Side-chain swaps in a minibinder for the phosphatase PrpC

The target is the protein serine/threonine phosphatase PrpC from Moritella.

Target sequence: MLTEIVLQSFGQTHVGAVRKINEDSLLEYPEQNIWVVADGMGGHEAGDVASQILVETINTYINEHAYRGITVNVLKQAILTANEKIIAYSHSQLAGKTAGTTIVLLWIDGNTAHWLWAGDSRGYCFYHQDLKQITRDHSHVNELIDQGVLSADEAEKHPMGNVITRAIGVVEDIEIDHVTHPVIEGEMLLLCSDGLTGELSDASIAQQLQQHSVINAGSSLMHAALGKGAKDNVTLILVSVSRQSQLNSAEDDDLTVPLFS

Starting binder, the first baseline: MLIGEYEIKAKNADDVIKNFIISIEDLDYEADIKKDGDETVAVITVRDDDGDTYLYVLIINKDDDGTVTVDVYVYDLDD

Predicted starting complex, target first:
Amino acid sequence: MLTEIVLQSFGQTHVGAVRKINEDSLLEYPEQNIWVVADGMGGHEAGDVASQILVETINTYINEHAYRGITVNVLKQAILTANEKIIAYSHSQLAGKTAGTTIVLLWIDGNTAHWLWAGDSRGYCFYHQDLKQITRDHSHVNELIDQGVLSADEAEKHPMGNVITRAIGVVEDIEIDHVTHPVIEGEMLLLCSDGLTGELSDASIAQQLQQHSVINAGSSLMHAALGKGAKDNVTLILVSVSRQSQLNSAEDDDLTVPLFS
Amino acid sequence: MLIGEYEIKAKNADDVIKNFIISIEDLDYEADIKKDGDETVAVITVRDDDGDTYLYVLIINKDDDGTVTVDVYVYDLDD
Repeated sequence: MLTEIVLQSFGQTHVGAVRKINEDSLLEYPEQNIWVVADGMGGHEAGDVASQILVETINTYINEHAYRGITVNVLKQAILTANEKIIAYSHSQLAGKTAGTTIVLLWIDGNTAHWLWAGDSRGYCFYHQDLKQITRDHSHVNELIDQGVLSADEAEKHPMGNVITRAIGVVEDIEIDHVTHPVIEGEMLLLCSDGLTGELSDASIAQQLQQHSVINAGSSLMHAALGKGAKDNVTLILVSVSRQSQLNSAEDDDLTVPLFS
Repeated sequence: MLIGEYEIKAKNADDVIKNFIISIEDLDYEADIKKDGDETVAVITVRDDDGDTYLYVLIINKDDDGTVTVDVYVYDLDD
């Protein structure tokens, strides 16, 4: 019999050391075990609006569907609705200029982690000192690898390595990728924008994640990225997974009403 | 100096160009896009945050199945 999963999370966003505007957005909805990082793009602060539309639309869908139950299809529809709204914003407010945002979304449903993403914001799993990227960037170089034109070794220093192939709000027929994996006690799950991964290697990220608390680990990641000179906005969410028996938790004993306040 | 030359498949020329431009919209860039029948040519100069300048030439041709073939040329233009 599996014990109850206990999730703790820490999210932080920072404008970085160079940019004037933070066009990243995040959503933390721990009551439904949903977290989102969005990296907004577009001139004249349009990326800020794009990422905000995305997280606000998802938040609205969660609120409307929490009573009846969240599903992957509800979350995909929220993202597709945000896509339509950002396209409409671009047409009505930007005089034909494009705005868009990446998305990486984590939803934990019982013992199953669901990842939804478009763009190059990333999801990772950290377990037993091993950091593994769960998402796969929607980038020009990865499309070339998938088509057999470019090897992974050739992609590492490719000059188009930062060019993405998917973003919310850019094209009507946006494809949202989805993967699942089991949730494992003792893992940490990381959502981040490329402002983090542009400054820190996977090895450096793994080093920071060896700390015990999500607050300490998340703060350490942000500090390390800023210490490298953070050229872009930096956004991250960490989620730690633990298990707690229904019978051996101090929090279970805290269900008694205190007599002194 | 030419530093990259690749061919990719895509759905249509407009989507290719939109996805490329959104990736660089926050950078200093100039784009010249010309359409002539079934061919689209996008010439895009980008200065990245490190001060490096790149020239991208996308030659986009419609295929018989309604998708496009994109020939990509990337040049490093020292400042």

All structures and binding changes described here are computed predictions, not laboratory measurements.

Suppose N19Q is introduced into the binder's helix, where Asn19 rests against target Thr165 and hydrogen-bonds to its backbone. What happens to binding?

Result: Little change is predicted, and the baseline stays. The longer Gln19 reaches target Arg166 and Val170 and moves its hydrogen bond to the backbone of Ala167. Binder Asp50 loses a salt bridge to target Lys231, which may offset any gain.

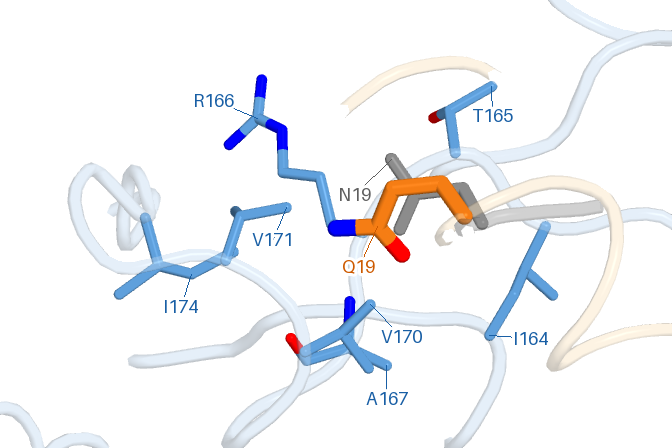
N19Q near target Thr165, Arg166, Ala167 and Val170, with the old side chain gray, the new one orange and target residues blue. Dashes in these pictures mark polar contacts in a single prediction; the description keeps to bonds found in a majority of the models.

In the binder's first strand, Tyr6 touches target Leu144, Val149 and Leu150 and hydrogen-bonds to His158. In its helix, Ile22 sits against target Met41, Thr98, Ala99, Gly100 and Val170. Does the Y6F + I22V mutant bind better than the baseline?

Result: No, predicted binding is on a par, and neither swap is kept. Phe6 gives up the hydrogen bond and lies against target Leu144, His158 and Met160, while Val22 loses only Gly100. The tyrosine hydroxyl and isoleucine's extra carbon both seem dispensable.

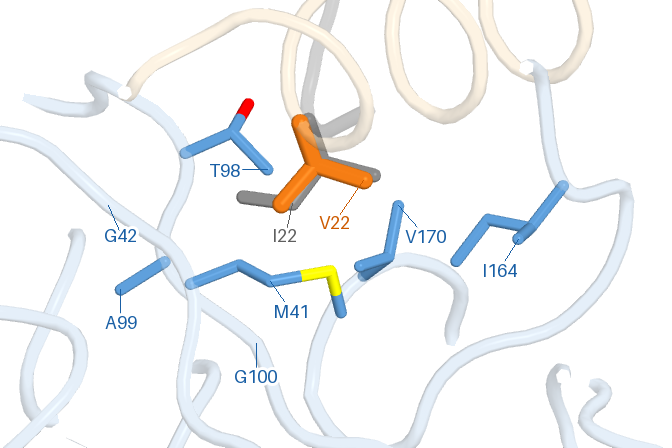
I22V among target Met41, Thr98, Ala99, Gly100 and Val170.

E7R + I22V pairs the same helix swap with a charge reversal at binder Glu7, a first-strand residue that grazes target Leu144, Gln147 and Val149. What do you predict for complex formation?

Result: It is predicted to be essentially unaffected, so the baseline stands. Val22 again loses only target Gly100, and Arg7 stays at the fringe, probably too loosely engaged for its charge to matter.

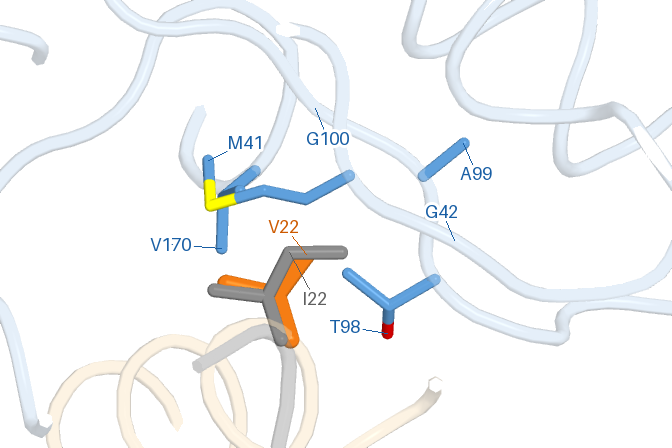
I22V beside target Met41, Gly42, Thr98 and Val170.

I22T + S23T changes binder Ile22, by target Met41 and Val170, and its helix neighbour Ser23, which touches target Val163 and hydrogen-bonds to the backbone of Ile164. What would this do to binding?

Result: Binding is predicted to weaken greatly, and the mutant is dropped. It has no reliable placement on the target, so its contacts are unknown. Threonine may be too polar at 22 or too bulky at 23, but the two effects cannot be separated.

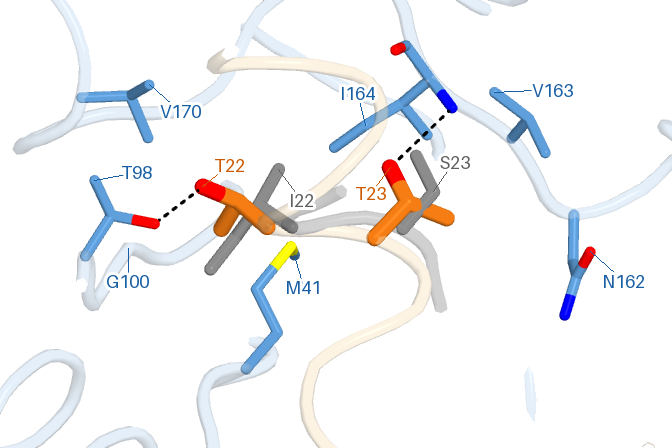
I22T + S23T with target Met41, Val163, Ile164 and Val170.

F20H + I22L + D50E + V72Q alters binder Ile22 along with helix residue Phe20, which touches target Val163. It also changes loop residue Asp50, paired with target Lys231, and strand residue Val72, against target Met160. Does binding improve on the baseline?

Result: No, predicted binding declines, and the swaps are discarded. No dependable bound arrangement emerges. Making positions 20 and 72 more polar plausibly weakens hydrophobic packing, though no single swap can be blamed.

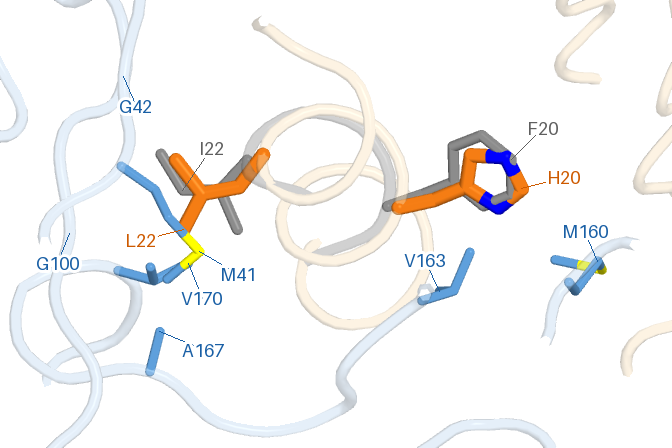
I22L and F20H with target Met41, Met160, Val163 and Val170.

S23P replaces only the binder serine that hydrogen-bonds to the backbone of target Ile164. How do you expect complex formation to respond?

Result: It is predicted to be strongly disfavoured, and Ser23 stays. The mutant cannot be placed with confidence. Proline lacks both a hydroxyl and a backbone NH, so it probably removes the hydrogen bond and may also distort the helix.

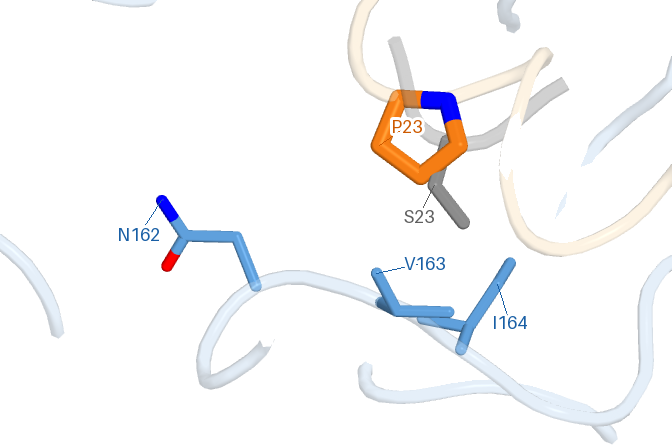
S23P beside target Asn162, Val163 and Ile164.

Suppose the binder's helix receives K18Q + I22M. Lys18 only brushes target Val170, while Ile22 occupies the patch around target Met41 and Thr98. What happens to binding?

Result: A large loss is predicted, and the baseline is retained. There is no trustworthy complex to inspect. Since Lys18 makes so little contact, the likelier cause is that long, flexible methionine fits poorly where compact, branched isoleucine and valine are accepted.

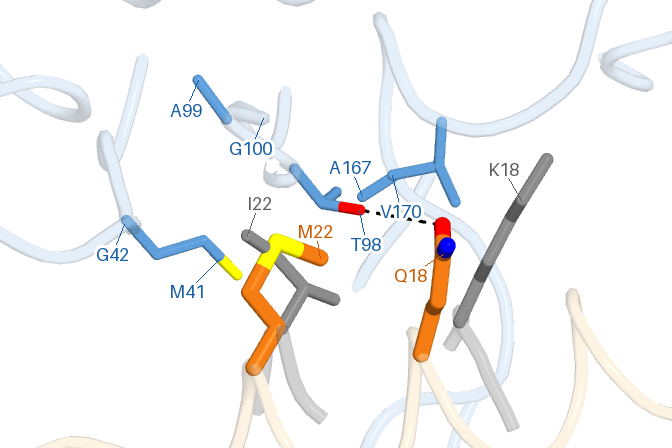
K18Q + I22M with target Met41, Thr98, Ala99 and Val170.

I8S + N19Q + I22V + Y56F combines two familiar helix swaps with two in the strands. Binder Ile8 touches target His140 and Leu144, and binder Tyr56 lies on target Met160 and hydrogen-bonds to the backbone of Pro159. Does this mutant bind better than the baseline?

Result: Yes, predicted binding improves, and it becomes the baseline. Ser8 makes no lasting contact, Phe56 keeps only target Met160, and Val22 holds its patch except for Gly100. Gln19 spreads over target Thr165, Arg166, Val170 and Val171 and bonds to the backbone of Ala167.

The binder also shifts: its Tyr6 leaves target His158 and meets Glu143, its Ile3 leaves target Pro159, and its Glu25 bonds to the backbone of target Thr98. The new seating may explain the gain, but the credit belongs to the combination.

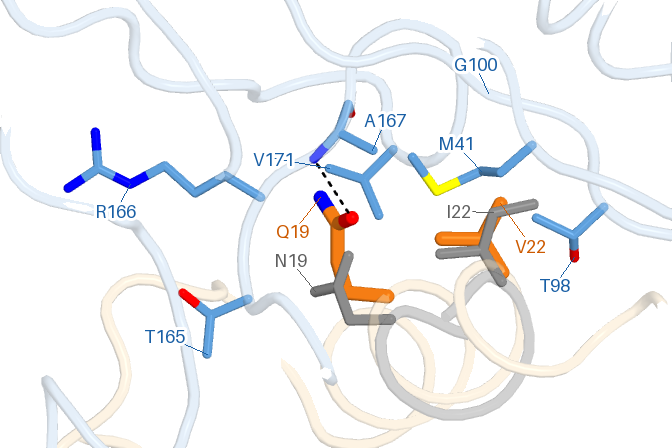
I22V and N19Q with target Met41, Thr98, Thr165, Arg166 and Val171.

D15S + K18Y + V22K + D48V changes three binder helix residues: Asp15 and Lys18, both now on target Val171, and Val22, by target Met41 and Val170. Binder Asp48, in a strand, skims target Met160. What is your forecast for complex formation?

Result: It is predicted to be strongly disfavoured, and nothing is carried forward. The bound geometry is uncertain. Burying a long, charged lysine in the largely nonpolar site at 22 is a plausible cause, although the other swaps may contribute.

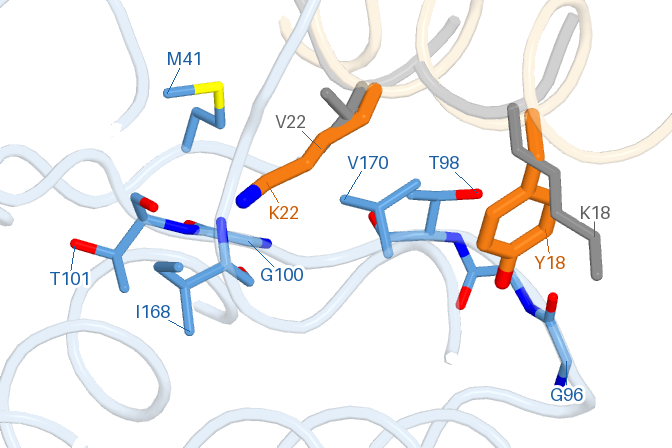
V22K and K18Y laid onto the baseline's pose, near target Met41, Lys97, Thr98 and Val170.

Suppose E7R is made alone, now that binder Glu7 lightly touches target Glu143 and Gln147. What happens to binding?

Result: Hardly any change is expected, and Glu7 stays. Arg7 hydrogen-bonds to target Gln147 through its own backbone, which needs no particular side chain. Changes elsewhere may cancel out: for example, binder Ile3 regains target Pro159 while binder Ser23 loses target Val163.

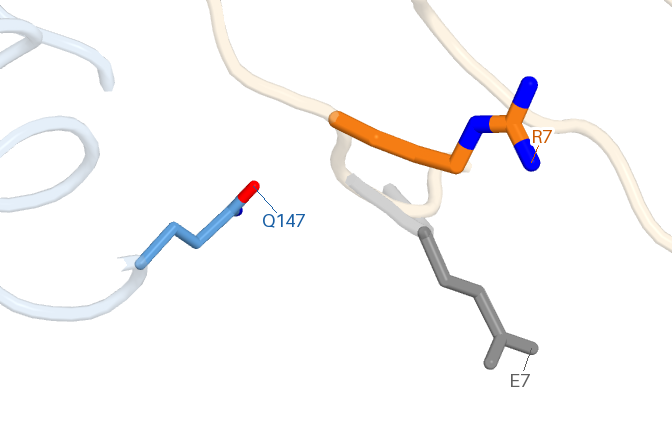
E7R beside target Gln147, with the old binder laid onto the new pose.

Binder Gly4, in the first strand, scarcely reaches target Leu144 and Val149. Binder Glu25, in the loop after the helix, touches target Gly42 and bonds to the backbone of Thr98. Does G4D + E25A improve on the baseline?

Result: Yes, predicted binding is stronger, and both swaps join the baseline. Asp4 hydrogen-bonds to target His140 and His158 and rests on Leu144, while Ala25 makes a backbone-to-backbone hydrogen bond with target Gly43. The binder shifts again, bringing its Ile3 onto target Pro159 and Met160 and loosening its Gln19 from target Thr165 and Arg166. A carboxylate suits a pair of histidines, and a smaller side chain may let the loop approach more closely. Either swap or both could be responsible.

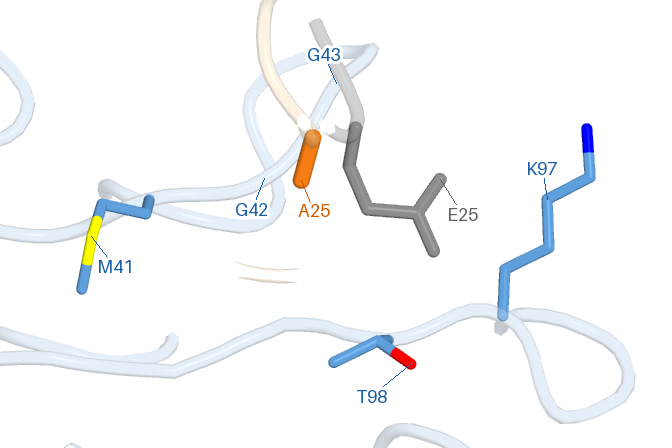
E25A near target Gly42, Gly43 and Thr98.

E7R + S23A + F56Y + V72I alters binder Glu7, whose backbone now bonds to target Gln147, and binder Ser23, still bonded to target Ile164. The strand residues Phe56 and Val72 both lean on target Met160. What do you predict for complex formation?

Result: It is predicted to be heavily disfavoured, and the baseline holds. Ala23 touches target Val163 but loses the hydrogen bond. Tyr56 stays on target Met160, Ile72 leaves it, and Arg7 has no stable partner. Binder Asp4 also loses target His140 and Leu144. S23A is a leading suspect, since the threonine and proline mutants at 23 also fare very poorly, but it is not isolated here.

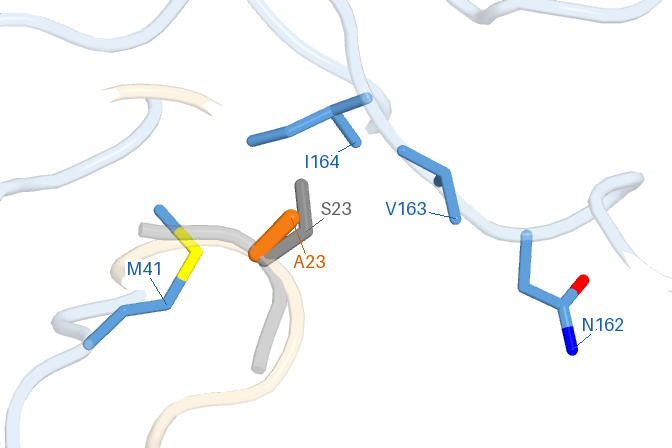
S23A beside target Asn162, Val163 and Ile164.

Suppose Y6F + D15G is introduced. Binder Tyr6 now lies on target His140 and Leu144, and binder Asp15 touches target Val171, close to the like charge of Asp173. What happens to binding?

Result: It is predicted to weaken, and the mutant is set aside. Phe6 keeps the same partners, whereas Gly15 nearly loses target Val171. With Y6F tolerated earlier, glycine is the likelier cause: lost packing and a less stable helix may outweigh any relief from charge repulsion.

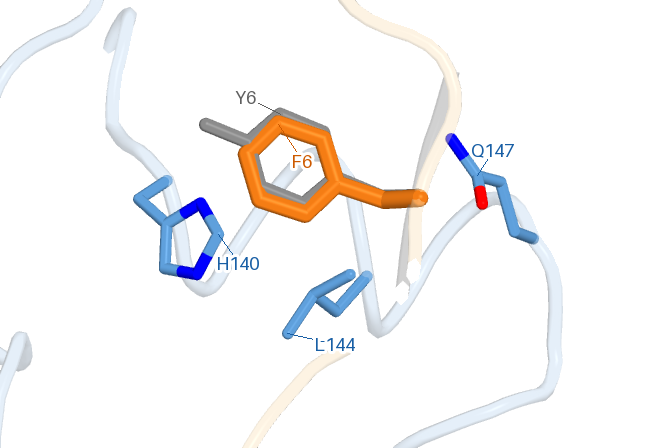
Y6F with target His140, Leu144 and Gln147.

In the current baseline, helix residue Gln19 hydrogen-bonds to the backbone of target Thr165. Does the Q19L mutant bind better?

Result: Yes, modelled binding improves, and Leu19 enters the baseline. It gives up the hydrogen bond but nestles against target Thr165, Arg166, Val170 and Val171, and binder Val22 regains target Ala99. This lone swap suggests that covering the two target valines with a hydrophobic side chain is worth more than the polar contact.

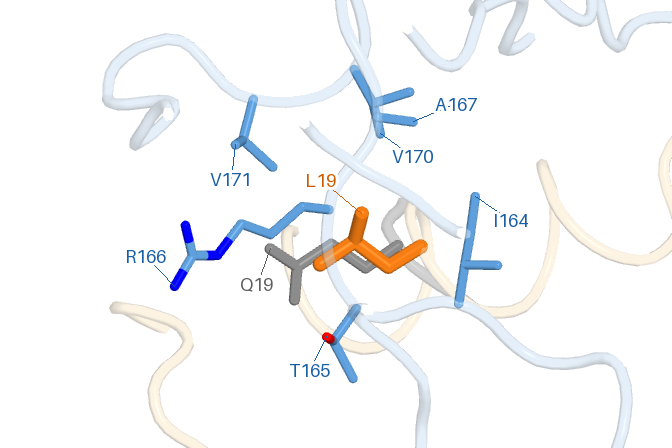
Q19L among target Thr165, Arg166, Val170 and Val171.

I3L + R47K changes two binder strand residues: Ile3, on target Pro159 and Met160, and Arg47, which has no persistent target contact. How will complex formation respond?

Result: It is predicted to be about the same, and neither swap is adopted. Leu3 keeps both partners and adds target His158, while Lys47 remains unengaged. Either hydrophobic side chain apparently serves at position 3.

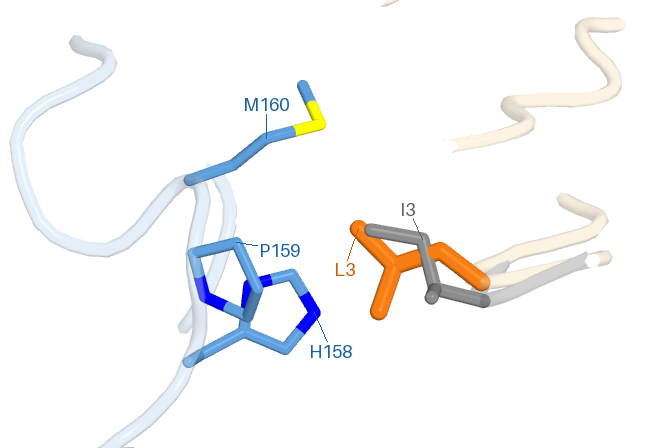
I3L beside target His158, Pro159 and Met160.

Suppose V43R is made in the binder's third strand, where Val43 has no regular contact with the target. What happens to binding?

Result: Little change is predicted, and the baseline stays. Arg43 finds no partner either, which probably explains why so large a chemical change is tolerated.

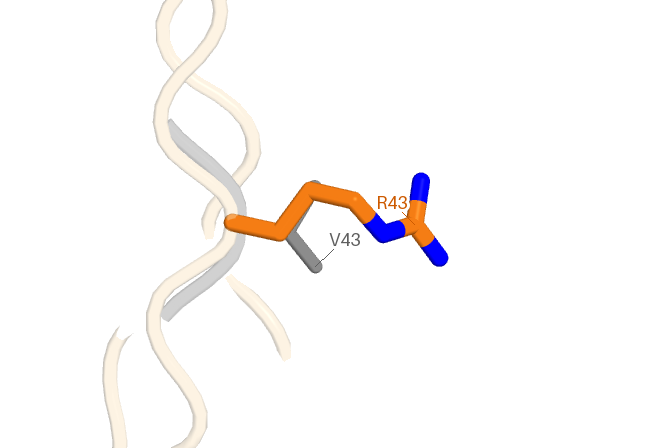
V43R, with no target residue near enough to be drawn.

The best design overall is the baseline reached with Q19L. It differs from the start by G4D + I8S + N19L + I22V + E25A + Y56F, and it is predicted to bind far better, with a confidently modelled interface.

Final binder: MLIDEYESKAKNADDVIKLFIVSIADLDYEADIKKDGDETVAVITVRDDDGDTYLFVLIINKDDDGTVTVDVYVYDLDD

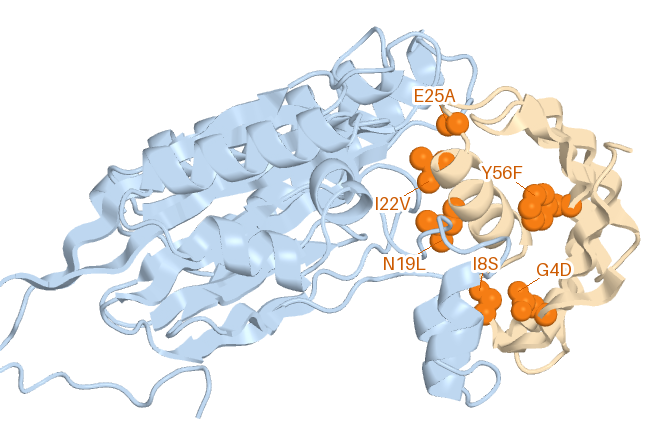
The whole final complex, with the target pale blue, the binder pale orange and side chains that differ from the start as orange spheres.

Against this target, the predictions favour a binder helix with leucine at 19, over target Val170 and Val171, and compact valine or isoleucine at 22, against target Met41, Thr98 and Ala99. Position 23 appears to need serine, both small and able to bond to the backbone of target Ile164. In the following loop, binder Ala25 meets the backbone of target Gly43, and binder Asp26, never varied, forms a salt bridge with target Arg19.

The favoured design also surrounds target Met160 with hydrophobic side chains at binder positions 3, 20, 56 and 72. It offers Asp4 to target His140 and His158, and an aromatic ring at 6 to target Leu144. Support for these choices comes from combined swaps, so it is less direct. The swaps tried at binder positions 7, 43 and 47 appear to offer little.

Above all, the predictions argue against proline at 23. With less certainty, because these swaps come in groups, they also argue against other replacements for Ser23, polar, charged or long side chains at 22, polar ones at 20 and 72, and glycine in the helix at 15.